Reshaping a minibinder against an HDOD domain protein

The binder covers a largely helical surface on an HDOD domain-containing protein from Spirochaetota, where hydrophobic side chains lie among charged ones. All structures and effects described here come from computation, not from experiment.

Target sequence: MGSYARHIHNLQVNPSIAAKVLAMLEKQDFSFSALEEVIRPDPGLTAKILRIANSALYARQNKVAKLQTAITMLGVNTIKNLVILVTGSSLFKSNWDSPFYAVFWRHSLASAFLSKSLAARTRNPAIAEEAFVAGLLHNIGQVALFLDGPDRYEGILARAIREGRRIGSLEREAYGTDHKEIGNEVLSSWNFPEVYPDVAREHGNDNITSNHKVVVVLCSVADFIASNWFIHAEAPKPFSLLAPSLEYLGMDEAALEAWQTEYRAVLEKDPLYLECQNLIKG

Starting binder: MPLTREEARALKRKAFRGEITDADVERLLDGYDTTQDESLQDLIYFILFFAKNNGFRNDRLERFFR

Backbone model:
Amino acid sequence: MGSYARHIHNLQVNPSIAAKVLAMLEKQDFSFSALEEVIRPDPGLTAKILRIANSALYARQNKVAKLQTAITMLGVNTIKNLVILVTGSSLFKSNWDSPFYAVFWRHSLASAFLSKSLAARTRNPAIAEEAFVAGLLHNIGQVALFLDGPDRYEGILARAIREGRRIGSLEREAYGTDHKEIGNEVLSSWNFPEVYPDVAREHGNDNITSNHKVVVVLCSVADFIASNWFIHAEAPKPFSLLAPSLEYLGMDEAALEAWQTEYRAVLEKDPLYLECQNLIKG
Amino acid sequence: MPLTREEARALKRKAFRGEITDADVERLLDGYDTTQDESLQDLIYFILFFAKNNGFRNDRLERFFR
């Protein structure tokens, strides 16, 4: 655990239920009954899931008291995404009242949806759920660094944006490590499936050593797009920088550009996406 | 009067709540220009970046990010 123990301790969450839930949701034929048994020790999770589901079912409809009823009303895929988002958001243990969490969550939420949709778009539907979870969790190391010194970390973010520098170099100057290394260590120490620590460590890298390369590349492209949407909105980075990733995925640059424009419009109307934008408050 | 770190933190919270005003943004921009504290300058930049990216419109703020 070495020099990272304090950063992990700063998160101050019990990850065991979340790790089990997220591992279950990767499976094609998981059971919602089994899911309810896993989350039963934390009744707040079930209550939050149902609260968001009821908001997404439109305020004028009868309230849903059971998870199975919500599945009937919204569909299995929608409820699976919601469970992942609520469960995953609990791992960030936000100190609301900070713009960091709003920026972080908006990017992470978009990355999750982008990664999953891109998996389907690139004919990788079997890993769509892994891509969704990986996209959500890929920057968890930023939360650990932020909690160590909120003003300091926000300053590092500001400098990275202002100077056009990679945030990892600034993190290494300040902490002797970066959010990718910390994210890998956090998720590994929590016994998350190997794909999630791997994506945390390698997203955006030119050289990918993970056995889960497809998921790493999907999340790297999603991360790039989400950054263009929310960080580089005034001067989006050219998709030509993704050429090796797109070649690997079998997708050309023009197709990516057209798809992400259309998908953004679809996502901005998605009731789950809209309701979940406020799941984590700073 | 120089912008203090405590004042900047209060403006940061105000920005997060969506309550930031033109006067607040002008105060931050003036503080950015005049402070010699690099870490305070970074904090001010982050607040301004957040306000702009959440749709706050101000002519001077637009020029700042041009």
């Amino acid at each position: 655990m070495g020099s990272y123990a304090r950063h992990i301790h700063n998160l101050q969450v019990n990850p065991s239920i979340a790790a089990k839930v997220l591992a279950m949701l990767e499976k094609q034929d998981f059971s919602f009954s089994a899911l309810e048994e896993v989350i039963r020790p934390d009744p707040g999770l079930t209550a939050k899931i149902l609260r968001i589901a009821n908001s997404a079912l439109y305020a004028r409809q009868n309230k849903v008291a059971k998870l199975q009823t919500a599945i009937t009303m919204l569909g299995v895929n929608t409820i699976k995404n919601l469970v992942i988002l609520v469960t995953g958001s609990s791992l960030f243990k936000s100190n609301w009242d900070s713009p960091f969490y709003a920026v972080f969550w908006r990017h992470s939420l978009a990355s999750a949806f982008l990664s999953k949709s891109l998996a389907a778009r690139t004919r990788n539907p079997a890993i769509a759920e892994e891509a969704f979870v990986a996209g959500l969790l890929h920057n968890i190391g930023q939360v650990a660094l932020f909690l160590d010194g909120p003003d300091r970390y926000e300053g590092i973010l500001a400098r990275a944006i202002r100077e056009g520098r990679r945030i990892g170099s600034l993190e290494r100057e300040a902490y002797g490590t970066d959010h990718k290394e910390i994210g890998n260590e956090v998720l590994s120490s929590w016994n998350f499936p190997e794909v999630y620590p791997d994506v945390a460590r390698e997203h955006g890298n030119d050289n990918i050593t993970s056995n889960h390369k497809v998921v790493v590349v999907l999340c790297s492209v999603a991360d790039f797009i989400a950054s263009n949407w929310f960080i580089h909105a005034e001067a989006p980075k050219p998709f030509s920088l993704l050429a090796p990733s797109l070649e690997y995925l079998g997708m050309d640059e023009a197709a990516l550009e057209a798809w992400q424009t259309e998908y953004r419009a679809v996502l901005e109307k998605d009731p789950l996406y809209l309701e979940c934008q406020n799941l984590i408050k700073g | 009067m120089p912008l203090t770190r405590e004042e900047a933190r209060a403006l940061k919270r105000k920005a997060f709540r969506g309550e930031i005003t033109d006067a607040d943004v002008e105060r931050l921009l003036d503080g950015y220009d005049t402070t010699q504290d690099e870490s305070l300058q970074d904090l001010i930049y982050f607040i301004l970046f957040f306000a702009k990216n959440n749709g706050f419109r101000n002519d001077r703020l637009e020029r700042f990010f041009r």

The binder has 66 residues, so every higher number belongs to the target. Its third helix lays Tyr45, Phe46, Phe49 and Phe50 across the site, while its first helix reaches the target's Asp97 to Pro99, Asp151 and Glu154. Each variant is built on and compared with the reference, the best design so far.

1. True or false: tryptophan in place of Tyr45, tyrosine in place of Phe46 and methionine in place of Asn53 weaken predicted binding. Result: False, it strengthens, and this becomes the reference. Trp45 keeps the contacts with Ala158, Ile161 and Arg162, while Tyr46 keeps Pro99, Glu154, Leu157 and Ala158 but loses Phe100. Met53 trades a hydrogen bond to Phe230's backbone for contact with Val103 and Phe230. Extra hydrophobic coverage may help, though no single mutation can be credited.

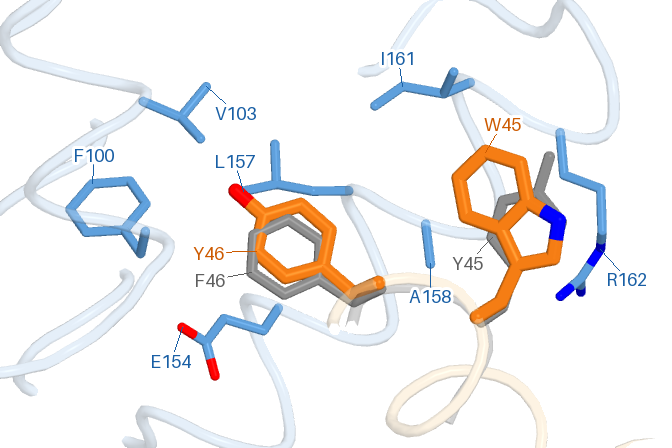
Tyrosine in place of Phe46 and tryptophan in place of Tyr45 near Glu154, Ala158 and Ile161, with old side chains gray, new ones orange and target residues blue. Each close-up shows one of several predicted models, with close polar atoms joined by dashes; a bond that most other predictions lack is treated as absent in the text.

2. Can you tell me how predicted binding shifts, if at all, with tryptophan in place of Phe49? Result: It shifts upward, and the mutation is kept. The larger ring still meets Ile161 and Ile231 and now reaches Val103, probably filling this hydrophobic patch more completely.

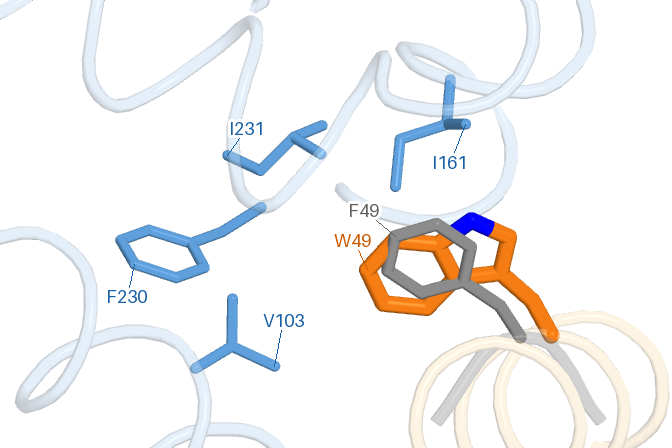
Tryptophan in place of Phe49, with Val103, Ile161, Phe230 and Ile231.

3. Suppose we put glycine in place of Lys12. Would that be an upgrade for predicted binding? Result: No, more of a wash, so the reference stands. Salt bridges to Asp151 and Glu154 vanish, and glycine only grazes Asp97 and Pro99. Those bridges seem dispensable, perhaps helped by the binder's Arg5 moving against Asp151.

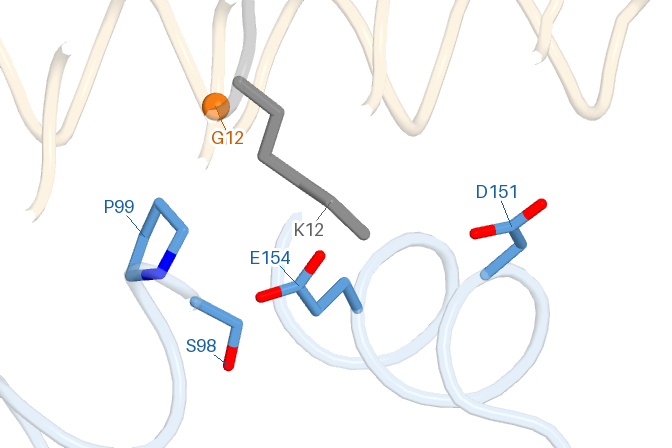
Glycine in place of Lys12, with Pro99, Asp151 and Glu154.

4. How is predicted binding affected by lysine in place of Phe16, glutamine in place of Trp45 and isoleucine in place of Trp49? Result: Very negatively, and the variant is dropped. It has no reliable modelled placement, so its contacts are unknown. Removing the rings that covered Pro99 and both sides of Ile161 plausibly strips away too much hydrophobic surface.

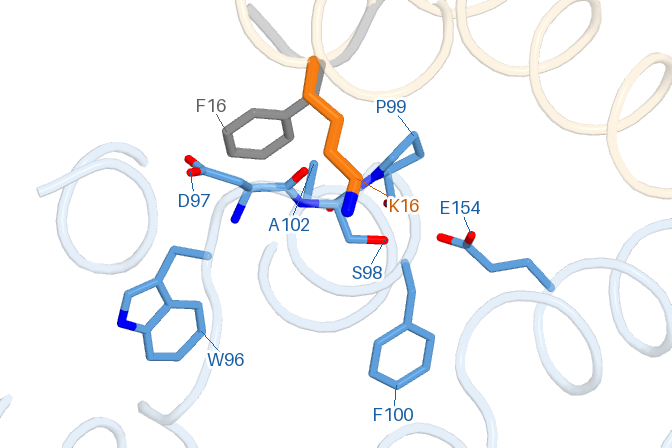
Lysine in place of Phe16, laid onto the earlier design's pose near Trp96, Asp97 and Pro99.

5. Which direction does predicted binding move with lysine in place of Arg13, leucine in place of Phe50 and isoleucine in place of Lys52? Result: Sharply downward, so the reference is unchanged. Position 13 skims Asp97 either way. Leu50 holds Pro99 but loses Ala102 and Val103, and Ile52 touches Glu234 without the salt bridge. Elsewhere, Tyr46 loses Leu157 and Asn54 its hydrogen bond to Arg106, so blame is hard to assign.

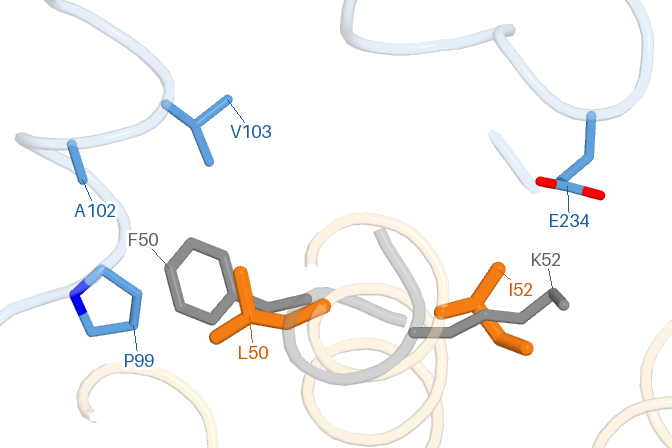
Leucine in place of Phe50 and isoleucine in place of Lys52, with Pro99, Ala102, Val103 and Glu234.

6. What happens when the binder carries lysine in place of Arg9, isoleucine in place of Tyr46 and tyrosine in place of Phe50? Result: Predicted binding deteriorates greatly, and none is kept. Lys9 preserves the salt bridge to Asp151. Ile46 loses Pro99 and Glu154, while Tyr50 gives up Ala102, touches Phe100 and hydrogen-bonds to Glu154. That new bond may be poor compensation for the missing ring at 46.

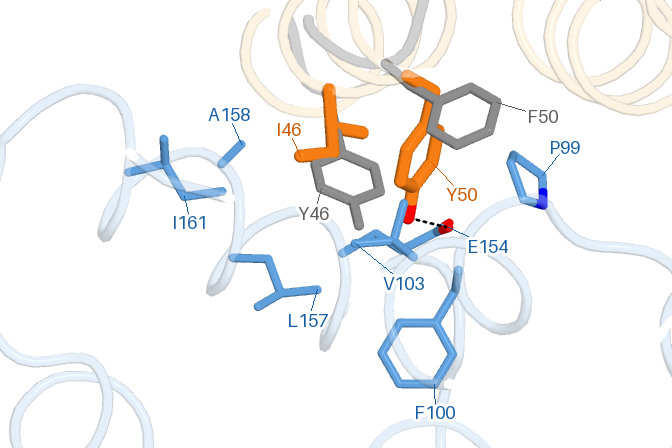
Isoleucine in place of Tyr46 and tyrosine in place of Phe50, with Pro99, Phe100, Glu154 and Leu157.

7. True or false: valine in place of Trp45 weakens predicted binding. Result: True, by a wide margin, so tryptophan stays. Valine still touches Ala158 and Arg162 but no longer reaches Ile161. Being hydrophobic is apparently not enough here without size.

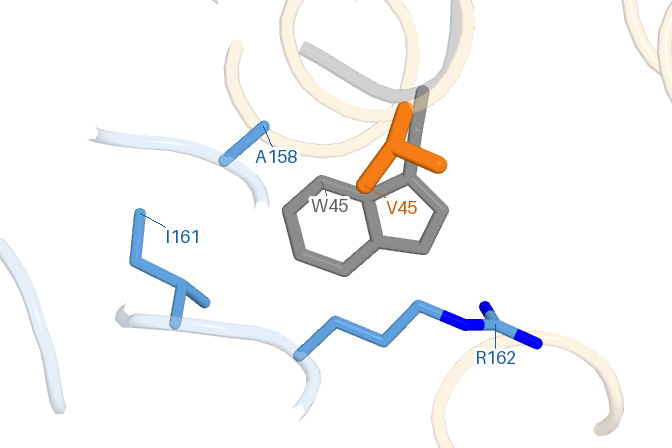
Valine in place of Trp45, with Ala158, Ile161 and Arg162.

8. Does predicted binding shift with tyrosine in place of Phe16? Result: It hardly shifts, and phenylalanine stays. The ring remains against Asp97, Ser98, Pro99 and Ala102, exchanging Trp96 for Lys281. This partly polar edge seems to accommodate a hydroxyl without rewarding it.

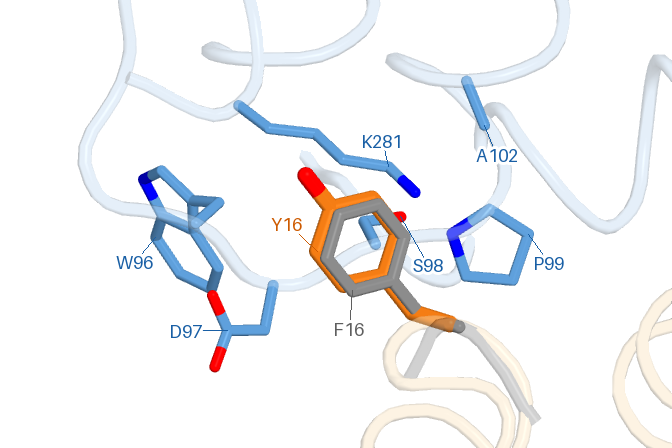
Tyrosine in place of Phe16, with Trp96, Asp97, Pro99 and Lys281.

9. Suppose we put alanine in place of Lys12, tryptophan in place of Leu43 and serine in place of Asn54. Would predicted binding get an upgrade? Result: Yes, and this becomes the reference. Trp43 keeps leucine's contact with Asp151 and also leans against Glu154, hydrogen-bonding to it. Ala12 retains only Pro99, Ser54 loses the hydrogen bond to Arg106, and the binder's Arg9 lets go of Asp151. Trp43 is a plausible source of the gain, but it is not tested alone.

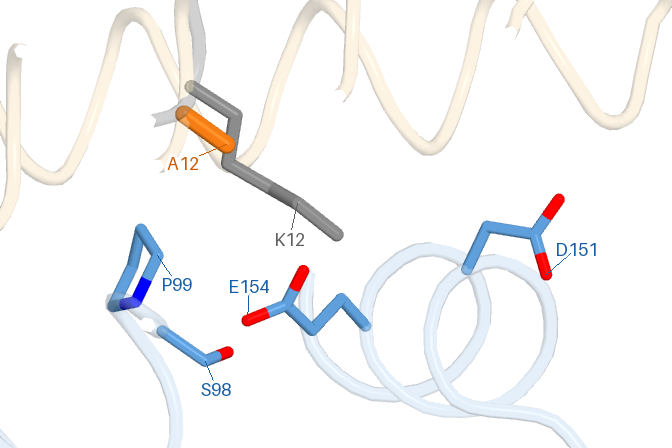
Alanine in place of Lys12, with Pro99, Asp151 and Glu154.

10. How is predicted binding affected by leucine in place of Phe50 on its own? Result: Very negatively, so phenylalanine stays. Leucine touches Pro99 and Ala102 but misses Val103, even as Arg9 regains its salt bridge to Asp151. The broad ring probably fits this patch better, and its loss could also account for variant 5.

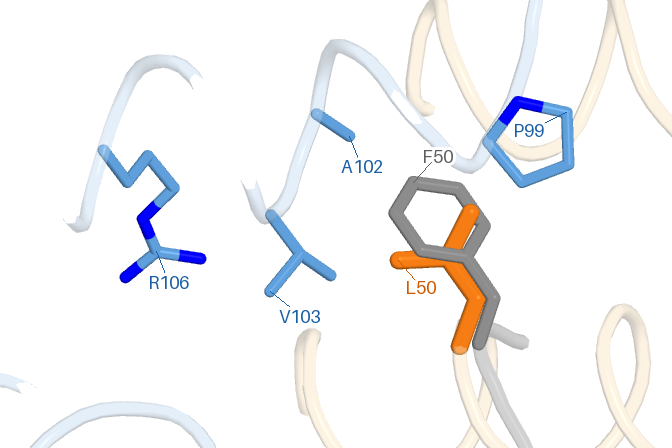
Leucine in place of Phe50, with Pro99, Ala102 and Val103.

11. Which way does predicted binding move with glutamine in place of Arg5, arginine in place of Tyr46 and glutamate in place of Lys52? Result: Steeply downward, and the variant is discarded. No dependable binding arrangement emerges. The mutations remove the partners of salt bridges to Asp151 and Glu234, and put a charge where a ring met Pro99 and Leu157. Any of these could contribute.

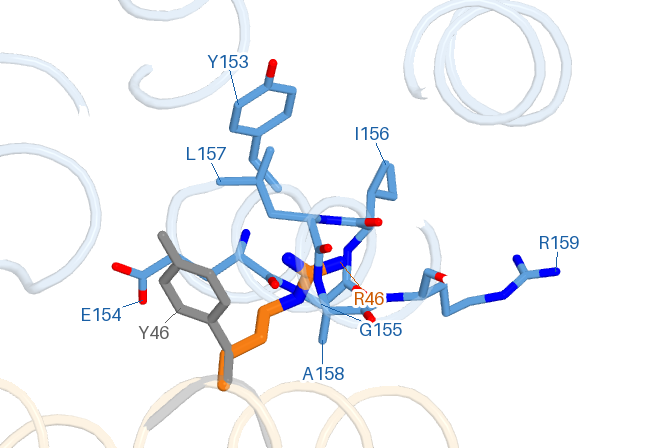
Arginine in place of Tyr46, laid onto the earlier design's pose near Glu154, Leu157 and Ala158.

12. What happens with phenylalanine in place of Ala12, aspartate in place of Trp45 and histidine in place of Lys52? Result: Predicted binding deteriorates badly, and the reference holds. The complex is too uncertain to read contacts from. Given variant 7, a small, charged residue at 45 is a likely culprit, though Phe12 might also crowd Pro99.

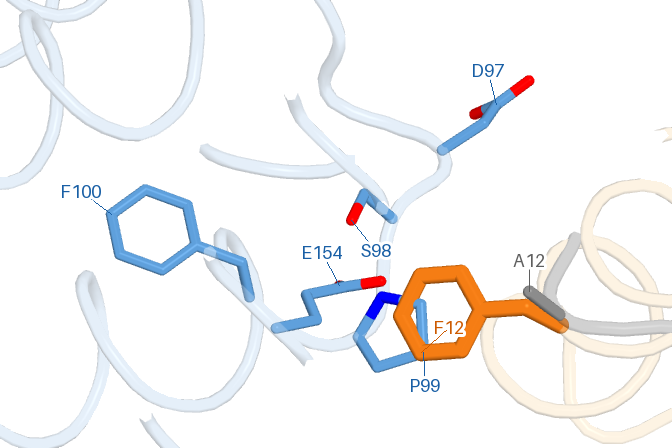
Phenylalanine in place of Ala12, laid onto the earlier design's pose near Asp97, Pro99 and Glu154.

13. True or false: histidine in place of Lys52, by itself, weakens predicted binding. Result: False; it barely changes, and lysine stays. Histidine rests against Glu234, replacing the salt bridge with a hydrogen bond. This suggests that variant 12 suffers from its other mutations.

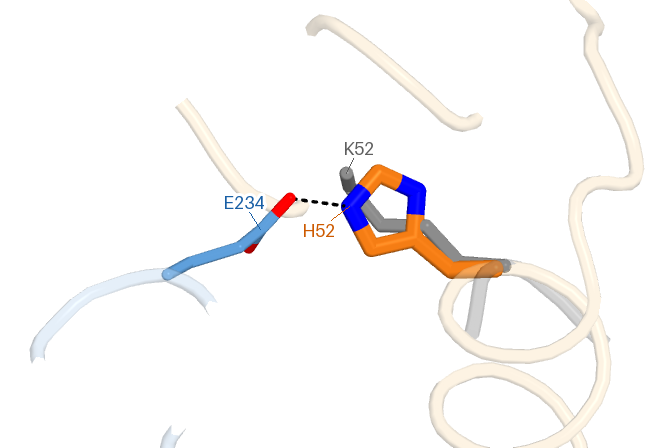
Histidine in place of Lys52, with Glu234.

14. How does predicted binding shift with aspartate in place of Glu6, glycine in place of Ala12 and lysine in place of Phe16? Result: It stays about level, so none is adopted. Position 6 has no lasting contact either way, and Gly12 just brushes Pro99. Lys16 loses Ala102 but lies along Ser98 and Pro99 and forms a salt bridge with Asp97. That tolerance points to positions 45 and 49 as the trouble in variant 4.

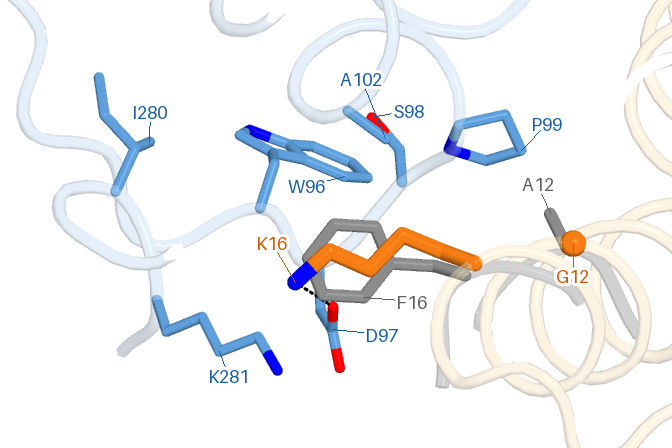
Lysine in place of Phe16 and glycine in place of Ala12, with Asp97, Ser98 and Pro99.

15. Suppose we put histidine in place of Trp45. Would that be an upgrade for predicted binding? Result: No, a downgrade, and tryptophan stays. Histidine keeps Ile161 and Arg162 but loses Ala158, and nearby Trp43 loses its hydrogen bond to Glu154. The smaller, more polar ring costs less than valine did, perhaps because it still reaches Ile161.

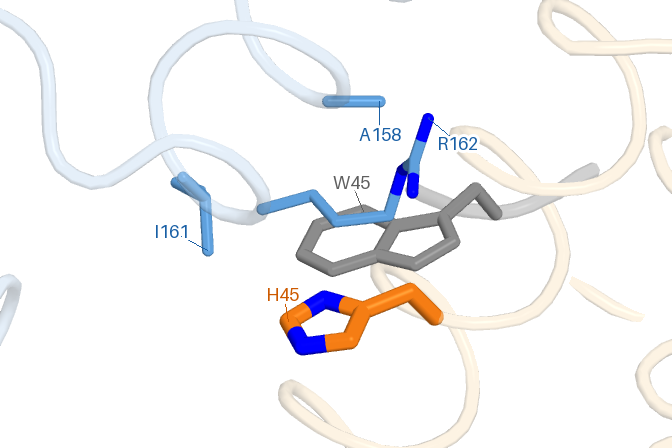
Histidine in place of Trp45, with Ala158, Ile161 and Arg162.

16. How is predicted binding affected by tyrosine in place of Arg5, tyrosine in place of Phe16 and isoleucine in place of Tyr46? Result: It falls a long way, and the variant is set aside. Tyr5 loses the salt bridge to Asp151, although Arg9 forms one instead. Tyr16 adds Lys281, as it did harmlessly before. Ile46 again loses Pro99 and Glu154, making it the leading suspect.

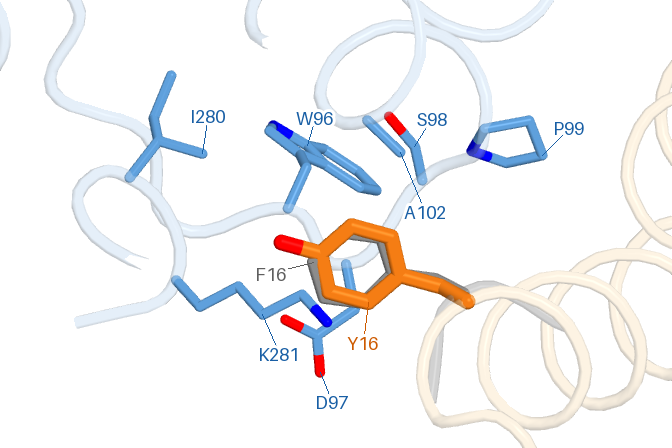
Tyrosine in place of Phe16, with Asp97, Ser98, Ala102 and Lys281.

17. Which direction does predicted binding move with tyrosine in place of Lys52? Result: Nowhere much, so lysine remains. Tyrosine lies against Glu234 without a salt bridge, suggesting that the charge pairing matters little.

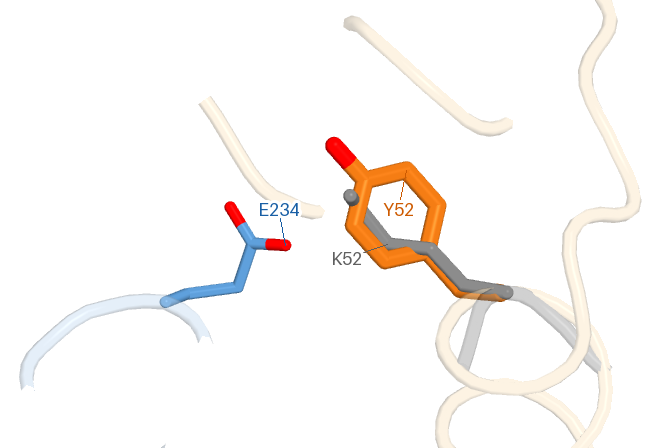
Tyrosine in place of Lys52, with Glu234.

The best design overall is variant 9, which has a confidently modelled interface and is predicted to bind far better than the start. It carries Ala12, Trp43, Trp45, Tyr46, Trp49, Met53 and Ser54.

Final binder: MPLTREEARALARKAFRGEITDADVERLLDGYDTTQDESLQDWIWYILWFAKMSGFRNDRLERFFR

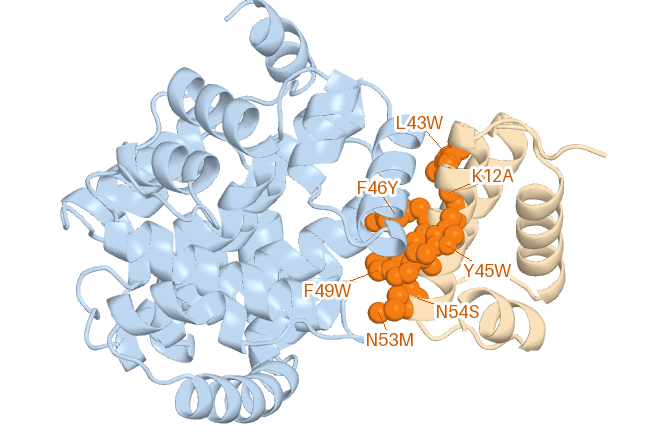
The whole final complex, with the target pale blue, the binder pale orange and side chains that differ from the start as orange spheres.

For this target, the predictions favor large aromatic side chains on the binder's third helix. The clearest cases are Trp45 across Ala158, Ile161 and Arg162; Trp49 against Val103, Ile161 and Ile231; and Phe50 over Pro99, Ala102 and Val103. A ring at 46, spanning Pro99 to Leu157, and Trp43 beside Glu154 also look useful, though that evidence comes from combined mutations.

The edges are more forgiving: position 12 can be small, 16 accepts phenylalanine, tyrosine or lysine, and 52 accepts lysine, histidine or tyrosine. The predictions argue against smaller side chains at 45 and 50, against giving up the ring at 46, and against counting on peripheral salt bridges to make up for lost hydrophobic contact.